Target, a DUF2249 domain-containing protein from Pseudomonadota: MTEHVIDGRELQPPEPMELTLEALDRLGEGDNILLLLYCQPHPLFSILKKNGYAWSEDLCSDGTREIRIRKQSA

Starting antibody Fv: VH: EVQLVQSGAEVKKPGSSVKVSCKASGYTLTTVFNHWVRQAPGQSLEWIGYIIALFDYEDYNQKFKNRATLTVDNPTNTAYMELSSLRSEDTAFYYCVNTYSRNIYWGQGTLVTVSS VL: DIQLTQSPSTLSASVGDRVTITCRASESLYGSYNNSLTWFQQKPGKAPKLLMYAASSLQSGVPSRFSGSGSGTEFTLTISSLQPDDFATYYCQQYHDLKMSFGQGTKVEVK

Co-folded model of the target and the binder:
């Protein structure tokens, strides 16, 4: 199991989204993406739901939103 | 050598449809935001929508949602914009616009003229 | 939807002048990451050319006489010493929610 970290907190749109989409294309069974943002990326959530990914969100005390993404089990 | 090359100018009658192509070279269109923008002569730029081909995700300007269709043909690395029910006010230059590697690339533009 | 209003609509200037163009957004563009505002230059018959992104970041290959500033709803593009190649129309553009909208443009013309 490998976790791929994408820190988008200082990046300009659409770069965090583009990096995440590229990582999703390569994501293996049992691997995760950890996406760090200051906001909720609503367009990303629509894509994840449509394409069979699951995610969870955690809001850290410093305002970081941690979004963990994995392939949805059948 | 990132390039976006669009199809040639078109003259159309009101009520018909047009399909403009945009072939990318130097990168693949699979995960990029492929935007389409238009500019009527002497007017400002107007966003039509985008498509993300790999994930079959589209978002449209509400003005165009019922008339515009964006697609990508992955084998030819070509994006398409189709606009239906054409009117004279649809006369404009149509541009494909992609972000890639922290840059924004524009096609050369395609003039679509709608006249009787 | 986010509207962008540029001022002035037309600006007459001479080579060597300091030129300032403003762009006002109907909502803050500072939110998720930073300010999602881009500046383009367009000459007749040509596609727009990227000058600035993230409000203040200069695109590679663009002369340093161009600078951008501002945050939230108020942004400026400045040309410190206007050159002959700078007579053109300038647009601000935003993609705060990954959509686009454009200012109406500012034409910089020879005085």
């Amino acid at each position: 199991m490998t976790e791929h970290v994408i820190d988008g907190r200082e990046l300009q749109p659409p770069e965090p989204m583009e990096l995440t989409l590229e990582a999703l294309d390569r994501l293996g069974e049992g691997d995760n993406i950890l996406l760090l943002l200051y906001c909720q990326p609503h367009p990303l959530f629509s894509i994840l739901k449509k394409n069979g990914y699951a995610w969870s969100e955690d809001l850290c005390s410093d305002g970081t939103r941690e979004i963990r993404i994995r392939k949805q089990s059948a | 050598e990132v390039q976006l090359v669009q199809s040639g100018a078109e003259v159309k009658k009101p009520g018909s449809s047009v399909k403009v192509s945009c072939k990318a070279s130097g990168y693949t269109l699979t995960t990029v935001f492929n935007h389409w923008v238009r500019q009527a002569p002497g007017q400002s730029l107007e966003w039509i929508g985008y498509i993300i081909a790999l994930f079959d995700y589209e978002d449209y300007n509400q003005k165009f949602k019922n008339r515009a269709t964006l697609t990508v043909d992955n084998p030819t690395n070509t994006a398409y914009m189709e606009l239906s029910s054409l009117r004279s006010e649809d006369t404009a230059f149509y541009y494909c616009v992609n972000t890639y590697s922290r840059n924004i690339y524009w096609g050369q533009g395609t003039l679509v003229t709608v006249s009787s | 939807d986010i509207q962008l209003t540029q001022s002035p609509s037309t600006l007459s200037a001479s080579v060597g002048d300091r030129v300032t163009i403003t762009c006002r957004a109907s909502e803050s563009l500072y939110g998720s990451y930073n300010n999602s505002l881009t500046w383009f230059q367009q000459k007749p018959g040509k596609a727009p050319k990227l000058l600035m992104y993230a409000a203040s970041s200069l695109q590679s290959g663009v002369p340093s006489r161009f600078s951008g500033s501002g945050s939230g709803t108020e942004f400026t593009l400045t040309i410190s010493s206007l050159q002959p190649d700078d007579f053109a129309t300038y647009y601000c553009q935003q993609y705060h929610d990954l959509k686009m909208s454009f200012g109406q443009g500012t034409k910089v013309e020879v005085k």

Binder residues carry H: or L: for the heavy or light chain and are numbered sequentially along each. Residues without a prefix are the target's. All structures and effects here are predicted, and none rests on measurement.

The site spans two helical stretches and the neighbouring loops. At the start, the heavy chain covers a nonpolar patch around Leu21, Leu24 and Ile47, with salt bridges from H:Asp56 to Lys50 and from H:Arg102 to Glu15. The light chain meets Gln12, Pro13, Pro14 and Pro43. Each mutant is compared with the parent, the best design up to that point.

H:Leu54→Phe + L:Leu98→Ile alters a CDR-H2 leucine resting on Asp25 and a CDR-L3 leucine against Pro14 and Pro43. According to the prediction, this mutant binds far worse than the parent. It cannot be placed reliably on the target. Both swaps stay nonpolar, so shape may be the problem.

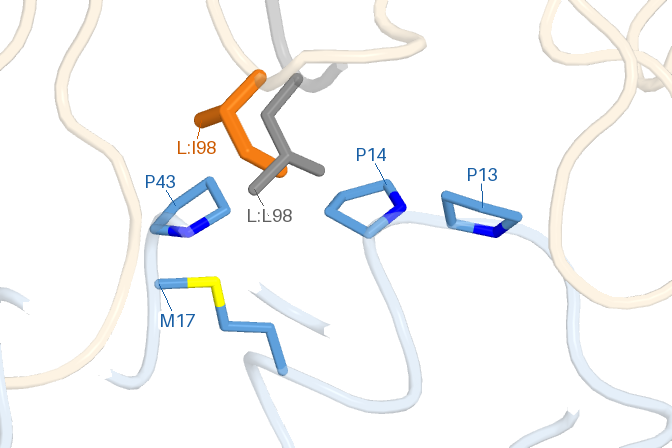
L:Leu98→Ile near Pro14, Met17 and Pro43, with the old side chain gray, the new one orange and target residues blue. These views use one predicted model apiece and draw its polar contacts as dashes; the text follows the consensus of the predictions, so the two can differ.

In H:Phe55→Leu + L:Leu98→Asp, the same light-chain leucine changes along with a CDR-H2 ring that lies against Leu21, Leu24, Ile47 and Asn51. The change seems to hurt predicted binding badly, and no dependable complex emerges. Leucine probably covers less of the patch, while aspartate would put a charge beside nonpolar proline rings.

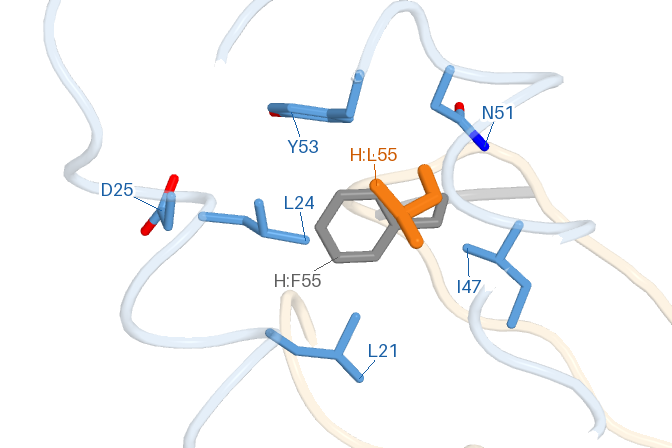
H:Phe55→Leu near Leu21, Leu24, Ile47 and Asn51.

H:Thr31→Lys + L:Tyr33→Arg replaces a CDR-H1 threonine touching Leu21 and Glu22 and a CDR-L1 tyrosine grazing Arg9 and Leu11. Predicted binding is higher, and this becomes the parent. H:Lys31 forms salt bridges with Glu22 and Asp25, although Arg26 is close, and L:Arg33 lies against Tyr38. Pairing with the acidic helix face may outweigh the contacts lost at H:Phe33 and L:Tyr95, but either swap could be responsible.

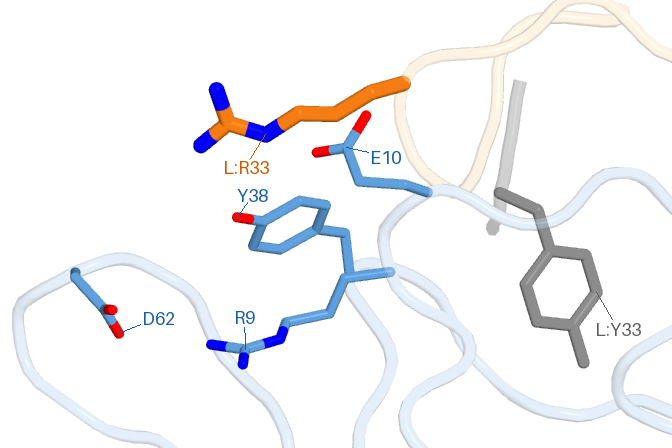
L:Tyr33→Arg near Arg9, Glu10 and Tyr38, with the old binder laid onto the new pose.

H:Phe55→Asn + H:Tyr57→Gly removes the ring on the Leu21 patch and its CDR-H2 neighbour on Pro43 and Ile47. With these swaps, the binder is expected to grip far worse. Its position becomes uncertain, plausibly because a small amide and a glycine leave much of the nonpolar surface uncovered.

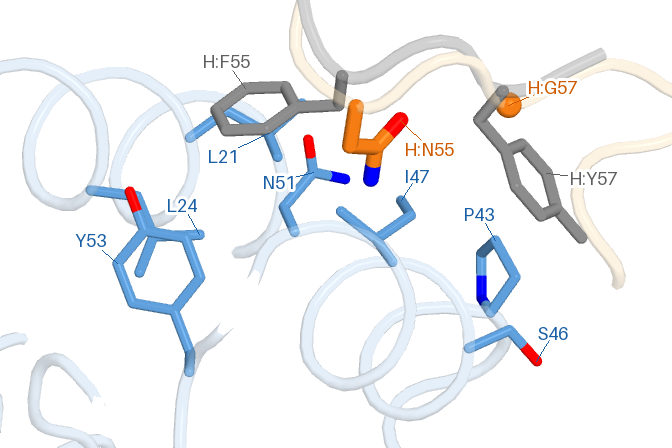
H:Phe55→Asn + H:Tyr57→Gly near Leu21, Pro43 and Ile47, with the mutant laid onto the parent's pose.

H:Leu54→Phe + H:Phe55→Tyr enlarges the residue on Asp25 and adds a hydroxyl to the ring on the Leu21 patch. The complex is predicted to form less readily. H:Tyr55 hydrogen-bonds to Asp25 and the Leu21 backbone but loses Leu24. H:Phe54 only skims the target, and H:Lys31 loses Glu22. Both mutants with H:Phe54 fall behind, hinting that a ring fits poorly there.

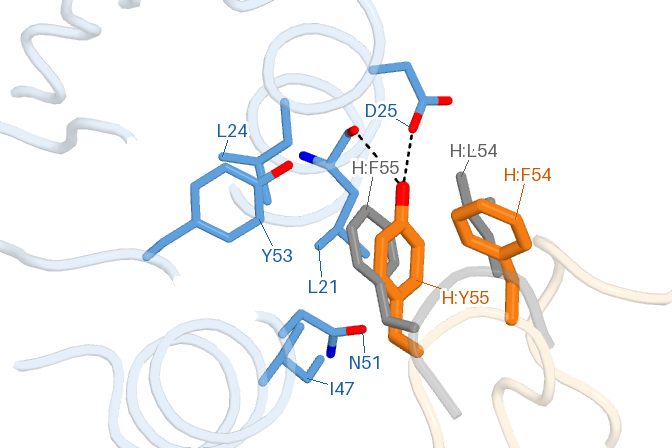
H:Leu54→Phe + H:Phe55→Tyr near Leu21, Leu24, Asp25 and Asn51.

L:Ser36→Gly + L:Asp97→Gln changes a CDR-L1 serine that brushes Pro13 and a CDR-L3 aspartate with no stable contact. The mutant is predicted to bind better and becomes the parent. L:Gln97 hydrogen-bonds to the backbones of Gln40 and His42 and rests on His42 and Pro43. Its longer side chain can donate hydrogen bonds, which aspartate cannot, and that may explain the gain. L:Gly36 stays in light contact, while H:Phe33 gains Glu18 and Leu21 and H:Lys31 loses Glu22.

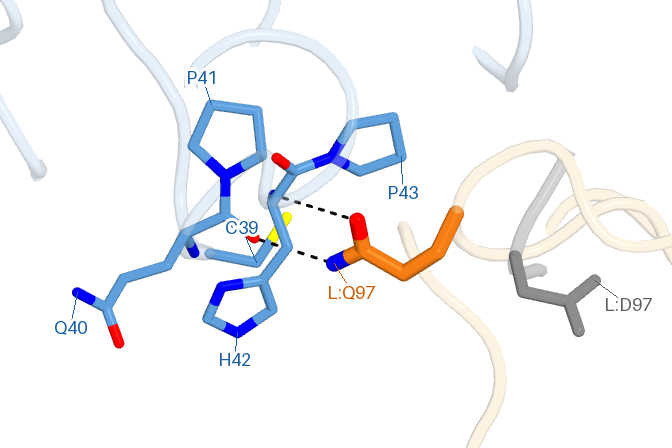
L:Asp97→Gln beside Gln40, His42 and Pro43.

L:Gln59→Gly + L:Tyr95→Phe alters a CDR-L2 residue without lasting contact and a CDR-L3 ring on Pro14. In the model, the change hurts. L:Phe95 still meets Pro14, but H:Phe33 loses Leu21 and L:Gln97 loses Pro43. The missing hydroxyl or a looser CDR-L2 might shift the fit, though the contacts do not settle it.

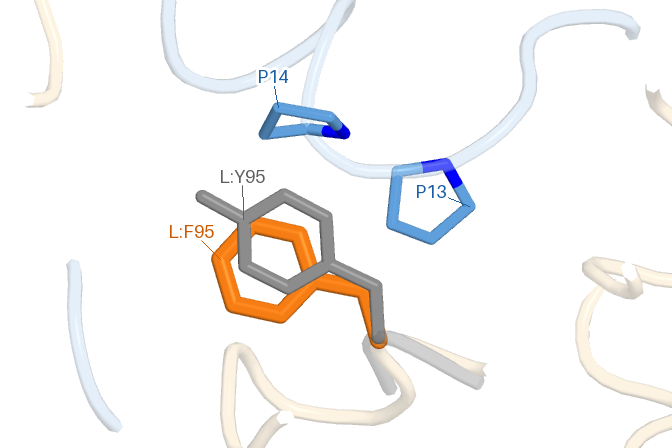
L:Tyr95→Phe beside Pro13 and Pro14.

H:Phe33→Arg + H:Tyr50→Gly replaces a CDR-H1 ring on Met17, Glu18 and Leu21 and a CDR-H2 ring at the edge of Pro43. Computed binding is far lower, with no trustworthy placement. Despite the nearby glutamate, arginine may be too polar for this spot, and glycine could leave a cavity.

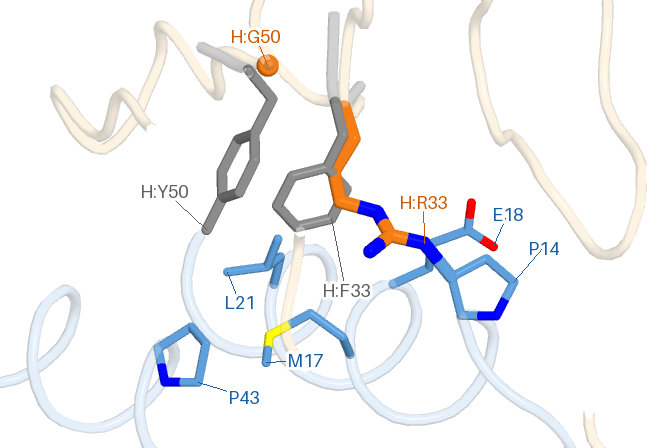
H:Phe33→Arg + H:Tyr50→Gly near Met17, Glu18, Leu21 and Pro43.

H:Phe55→Gly + L:Tyr53→Leu strips the side chain from the Leu21 patch and changes a framework tyrosine that grazes Gln12. The binder is predicted to grip worse. It shifts on the target, H:Gly55 only brushes Ile47 and Lys50, and H:Leu54 and H:Tyr57 lose Asp25 and Ile47 respectively. L:Leu53 remains marginal, so the missing H:Phe55 ring is the likelier cause.

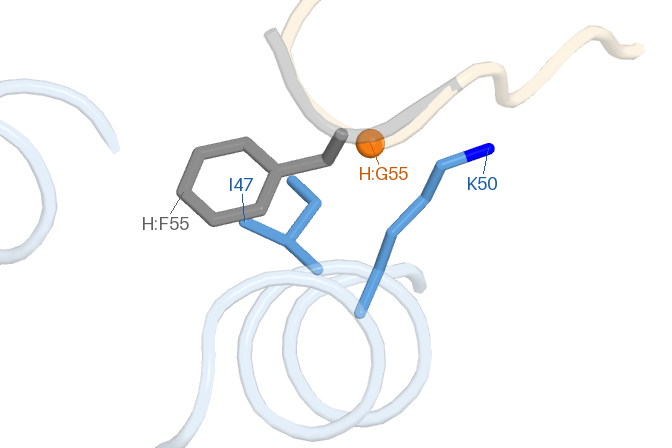
H:Phe55→Gly near Ile47 and Lys50, with the old binder laid onto the new pose.

L:Tyr30→Phe + L:Tyr95→Phe takes the hydroxyls off a CDR-L1 ring on Pro13 and the ring on Pro14. The modelled complex forms less readily. L:Phe30 now meets Tyr38, L:Phe95 keeps Pro14, and H:Phe33 again loses Leu21. Both L:Phe95 mutants do worse, suggesting that this position prefers some polarity.

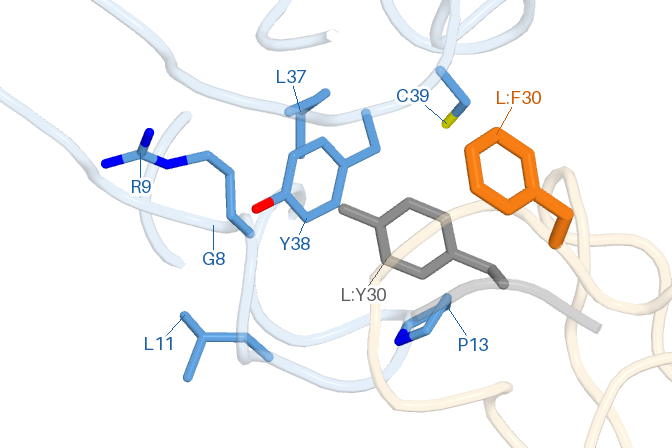
L:Tyr30→Phe near Pro13, Tyr38 and Cys39.

L:Asn34→Lys + L:Tyr95→Gln changes a CDR-L1 asparagine hydrogen-bonded to the Glu10 backbone, together with the ring on Pro14. The prediction has this mutant binding better, and it becomes the parent. L:Lys34 lies along Glu10, L:Gln95 retains Pro14, and L:Ser32 gains a hydrogen bond to the Leu11 backbone. A positive charge plausibly suits Glu10, and L:95 appears not to need a ring.

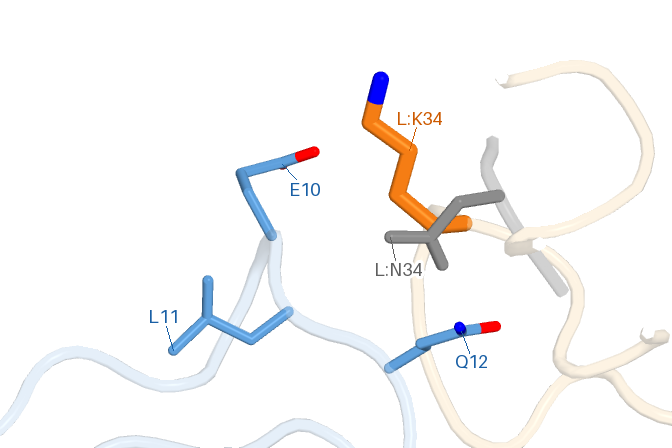
L:Asn34→Lys beside Glu10, Leu11 and Gln12.

L:Asn35→Asp + L:Gln97→Pro alters a CDR-L1 residue skimming Gln12 and the glutamine bonded to the Gln40 and His42 backbones. The change is expected to hurt. L:Asp35 makes no steady contact, L:Pro97 keeps only Pro43, and L:Leu98 loses Pro14. Proline cannot donate the lost hydrogen bonds, which probably contributes.

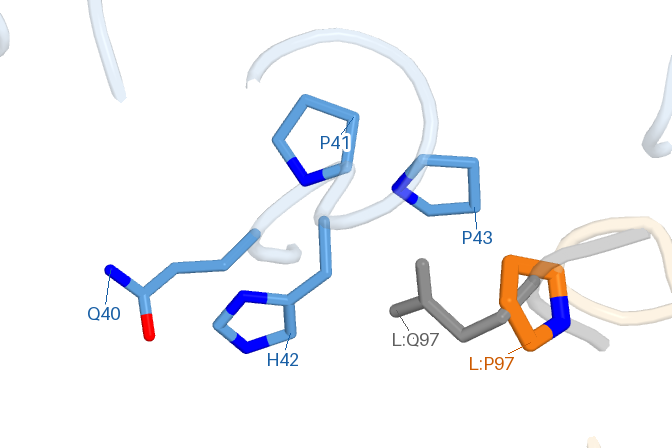
L:Gln97→Pro beside Gln40, His42 and Pro43.

H:Phe55→Tyr + L:Gly31→Glu revisits the ring on the Leu21 patch and changes a CDR-L1 glycine in faint contact with Tyr38 and Cys39. Predicted binding is about steady, and the parent stays. H:Tyr55 keeps the ring's contacts and bonds to the Leu21 and Asp25 backbones, while L:Glu31 reaches Cys39. Losses at H:Leu54, L:Ser32 and L:Arg33 may cancel these gains. Tyrosine looks tolerable here, casting more suspicion on H:Phe54 in the earlier pairing.

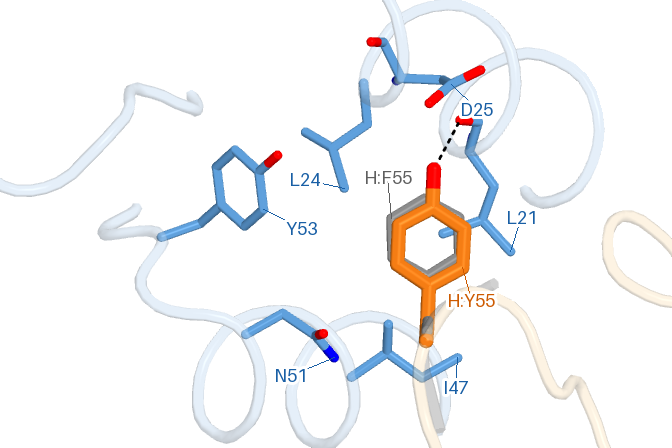
H:Phe55→Tyr near Leu21, Leu24, Asp25 and Asn51.

H:Phe33→His + L:Gly36→Asn replaces the ring on Met17, Glu18 and Leu21 and a glycine just reaching Gln12. The predicted grip is far worse, and the binder finds no reliable position. Histidine, like arginine, may be too polar here, or asparagine may crowd CDR-L1.

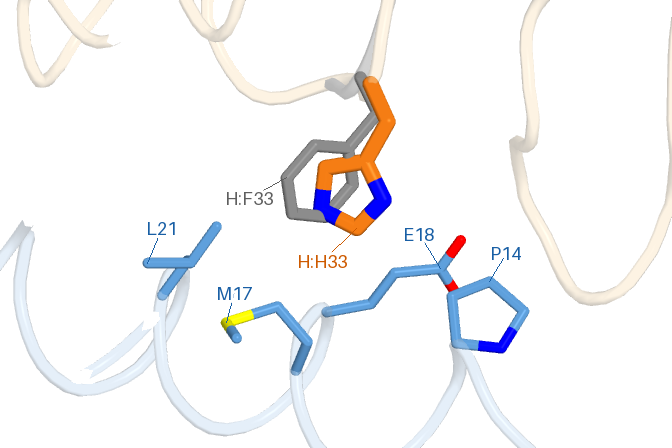
H:Phe33→His near Met17, Glu18 and Leu21.

L:Gly36→Ala + L:Leu98→Pro changes that glycine and the leucine now touching Pro14, Met17 and Pro43. The complex is expected to form far less readily. L:Pro98 holds only Pro43 and L:Ala36 has no steady contact. H:Phe33 loses Glu18 and Leu21, although H:Lys31 regains Glu22. Proline probably cannot span the space that leucine fills, and even a methyl at L:36 may be unwelcome.

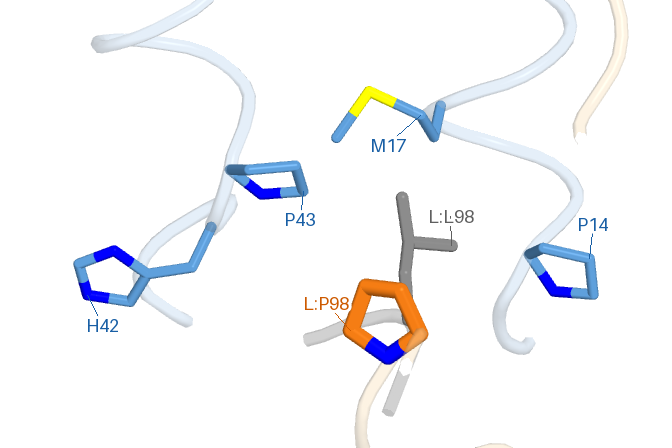
L:Leu98→Pro near Pro14, Met17 and Pro43.

H:Phe33→Ile + L:Leu37→Ile alters the ring on Met17, Glu18 and Leu21 and a CDR-L1 leucine grazing Gln12. According to the prediction, this mutant binds better, so it becomes the parent. Both isoleucines touch the target only lightly, while L:Tyr30 gains Cys39 and L:Ser32 bonds to the Arg9 backbone. The swapped residues' own contacts do not explain the gain, though a smaller nonpolar H:33 might let the light chain settle closer.

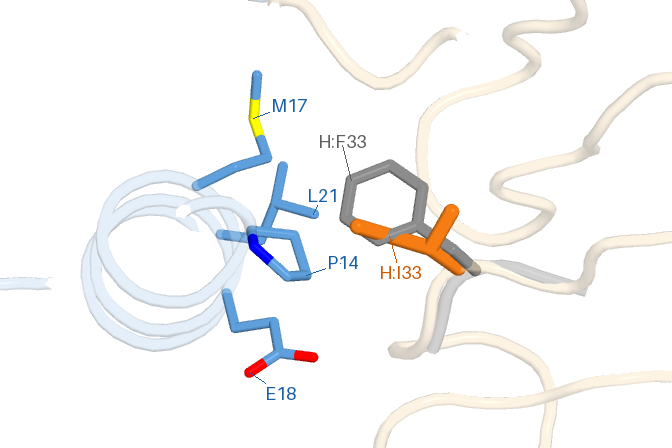
H:Phe33→Ile near Pro14, Met17, Glu18 and Leu21.

That mutant is the best overall, with a confidently modelled interface and far better predicted binding than the start. It carries H:Thr31→Lys + H:Phe33→Ile + L:Tyr33→Arg + L:Asn34→Lys + L:Ser36→Gly + L:Leu37→Ile + L:Tyr95→Gln + L:Asp97→Gln.

Final sequence: VH: EVQLVQSGAEVKKPGSSVKVSCKASGYTLTKVINHWVRQAPGQSLEWIGYIIALFDYEDYNQKFKNRATLTVDNPTNTAYMELSSLRSEDTAFYYCVNTYSRNIYWGQGTLVTVSS VL: DIQLTQSPSTLSASVGDRVTITCRASESLYGSRKNGITWFQQKPGKAPKLLMYAASSLQSGVPSRFSGSGSGTEFTLTISSLQPDDFATYYCQQQHQLKMSFGQGTKVEVK

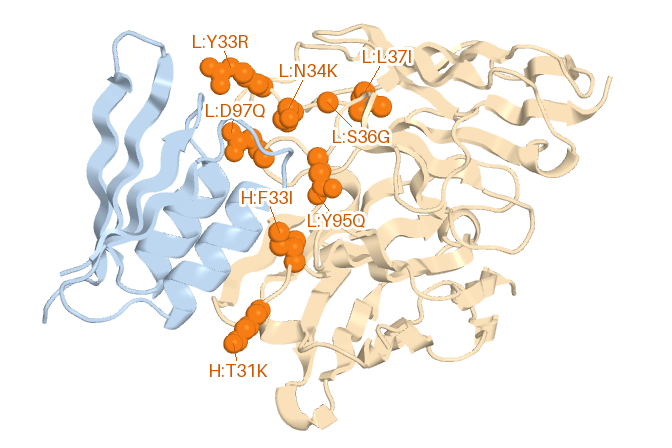
The whole final complex, with the target pale blue, the binder pale orange and side chains that differ from the start as orange spheres.

Because every swap comes with a partner, preferences at single positions are inferences. The predictions favor a nonpolar core: an aromatic ring at H:55 over Leu21, Leu24 and Ile47, flanked by H:Leu54 and H:Tyr57, and leucine at L:98 against Pro14, Met17 and Pro43. H:33 does best nonpolar but need not be aromatic.

Around that core, they favor complementary charges, with H:Lys31 on Asp25, H:Asp56 on Lys50, H:Arg102 on Glu15, and L:Arg33 and L:Lys34 by Glu10. Glutamine suits L:97, where it bonds to the Gln40 and His42 backbones, and also L:95 beside Pro14. CDR-L1, with glycine at L:36, hydrogen-bonds along Arg9, Leu11, Gln12 and Tyr38.

The predictions argue against losing the H:55 ring, replacing L:Leu98, putting arginine or histidine at H:33, enlarging L:Gly36, and placing phenylalanine at H:54 or L:95 or proline at L:97.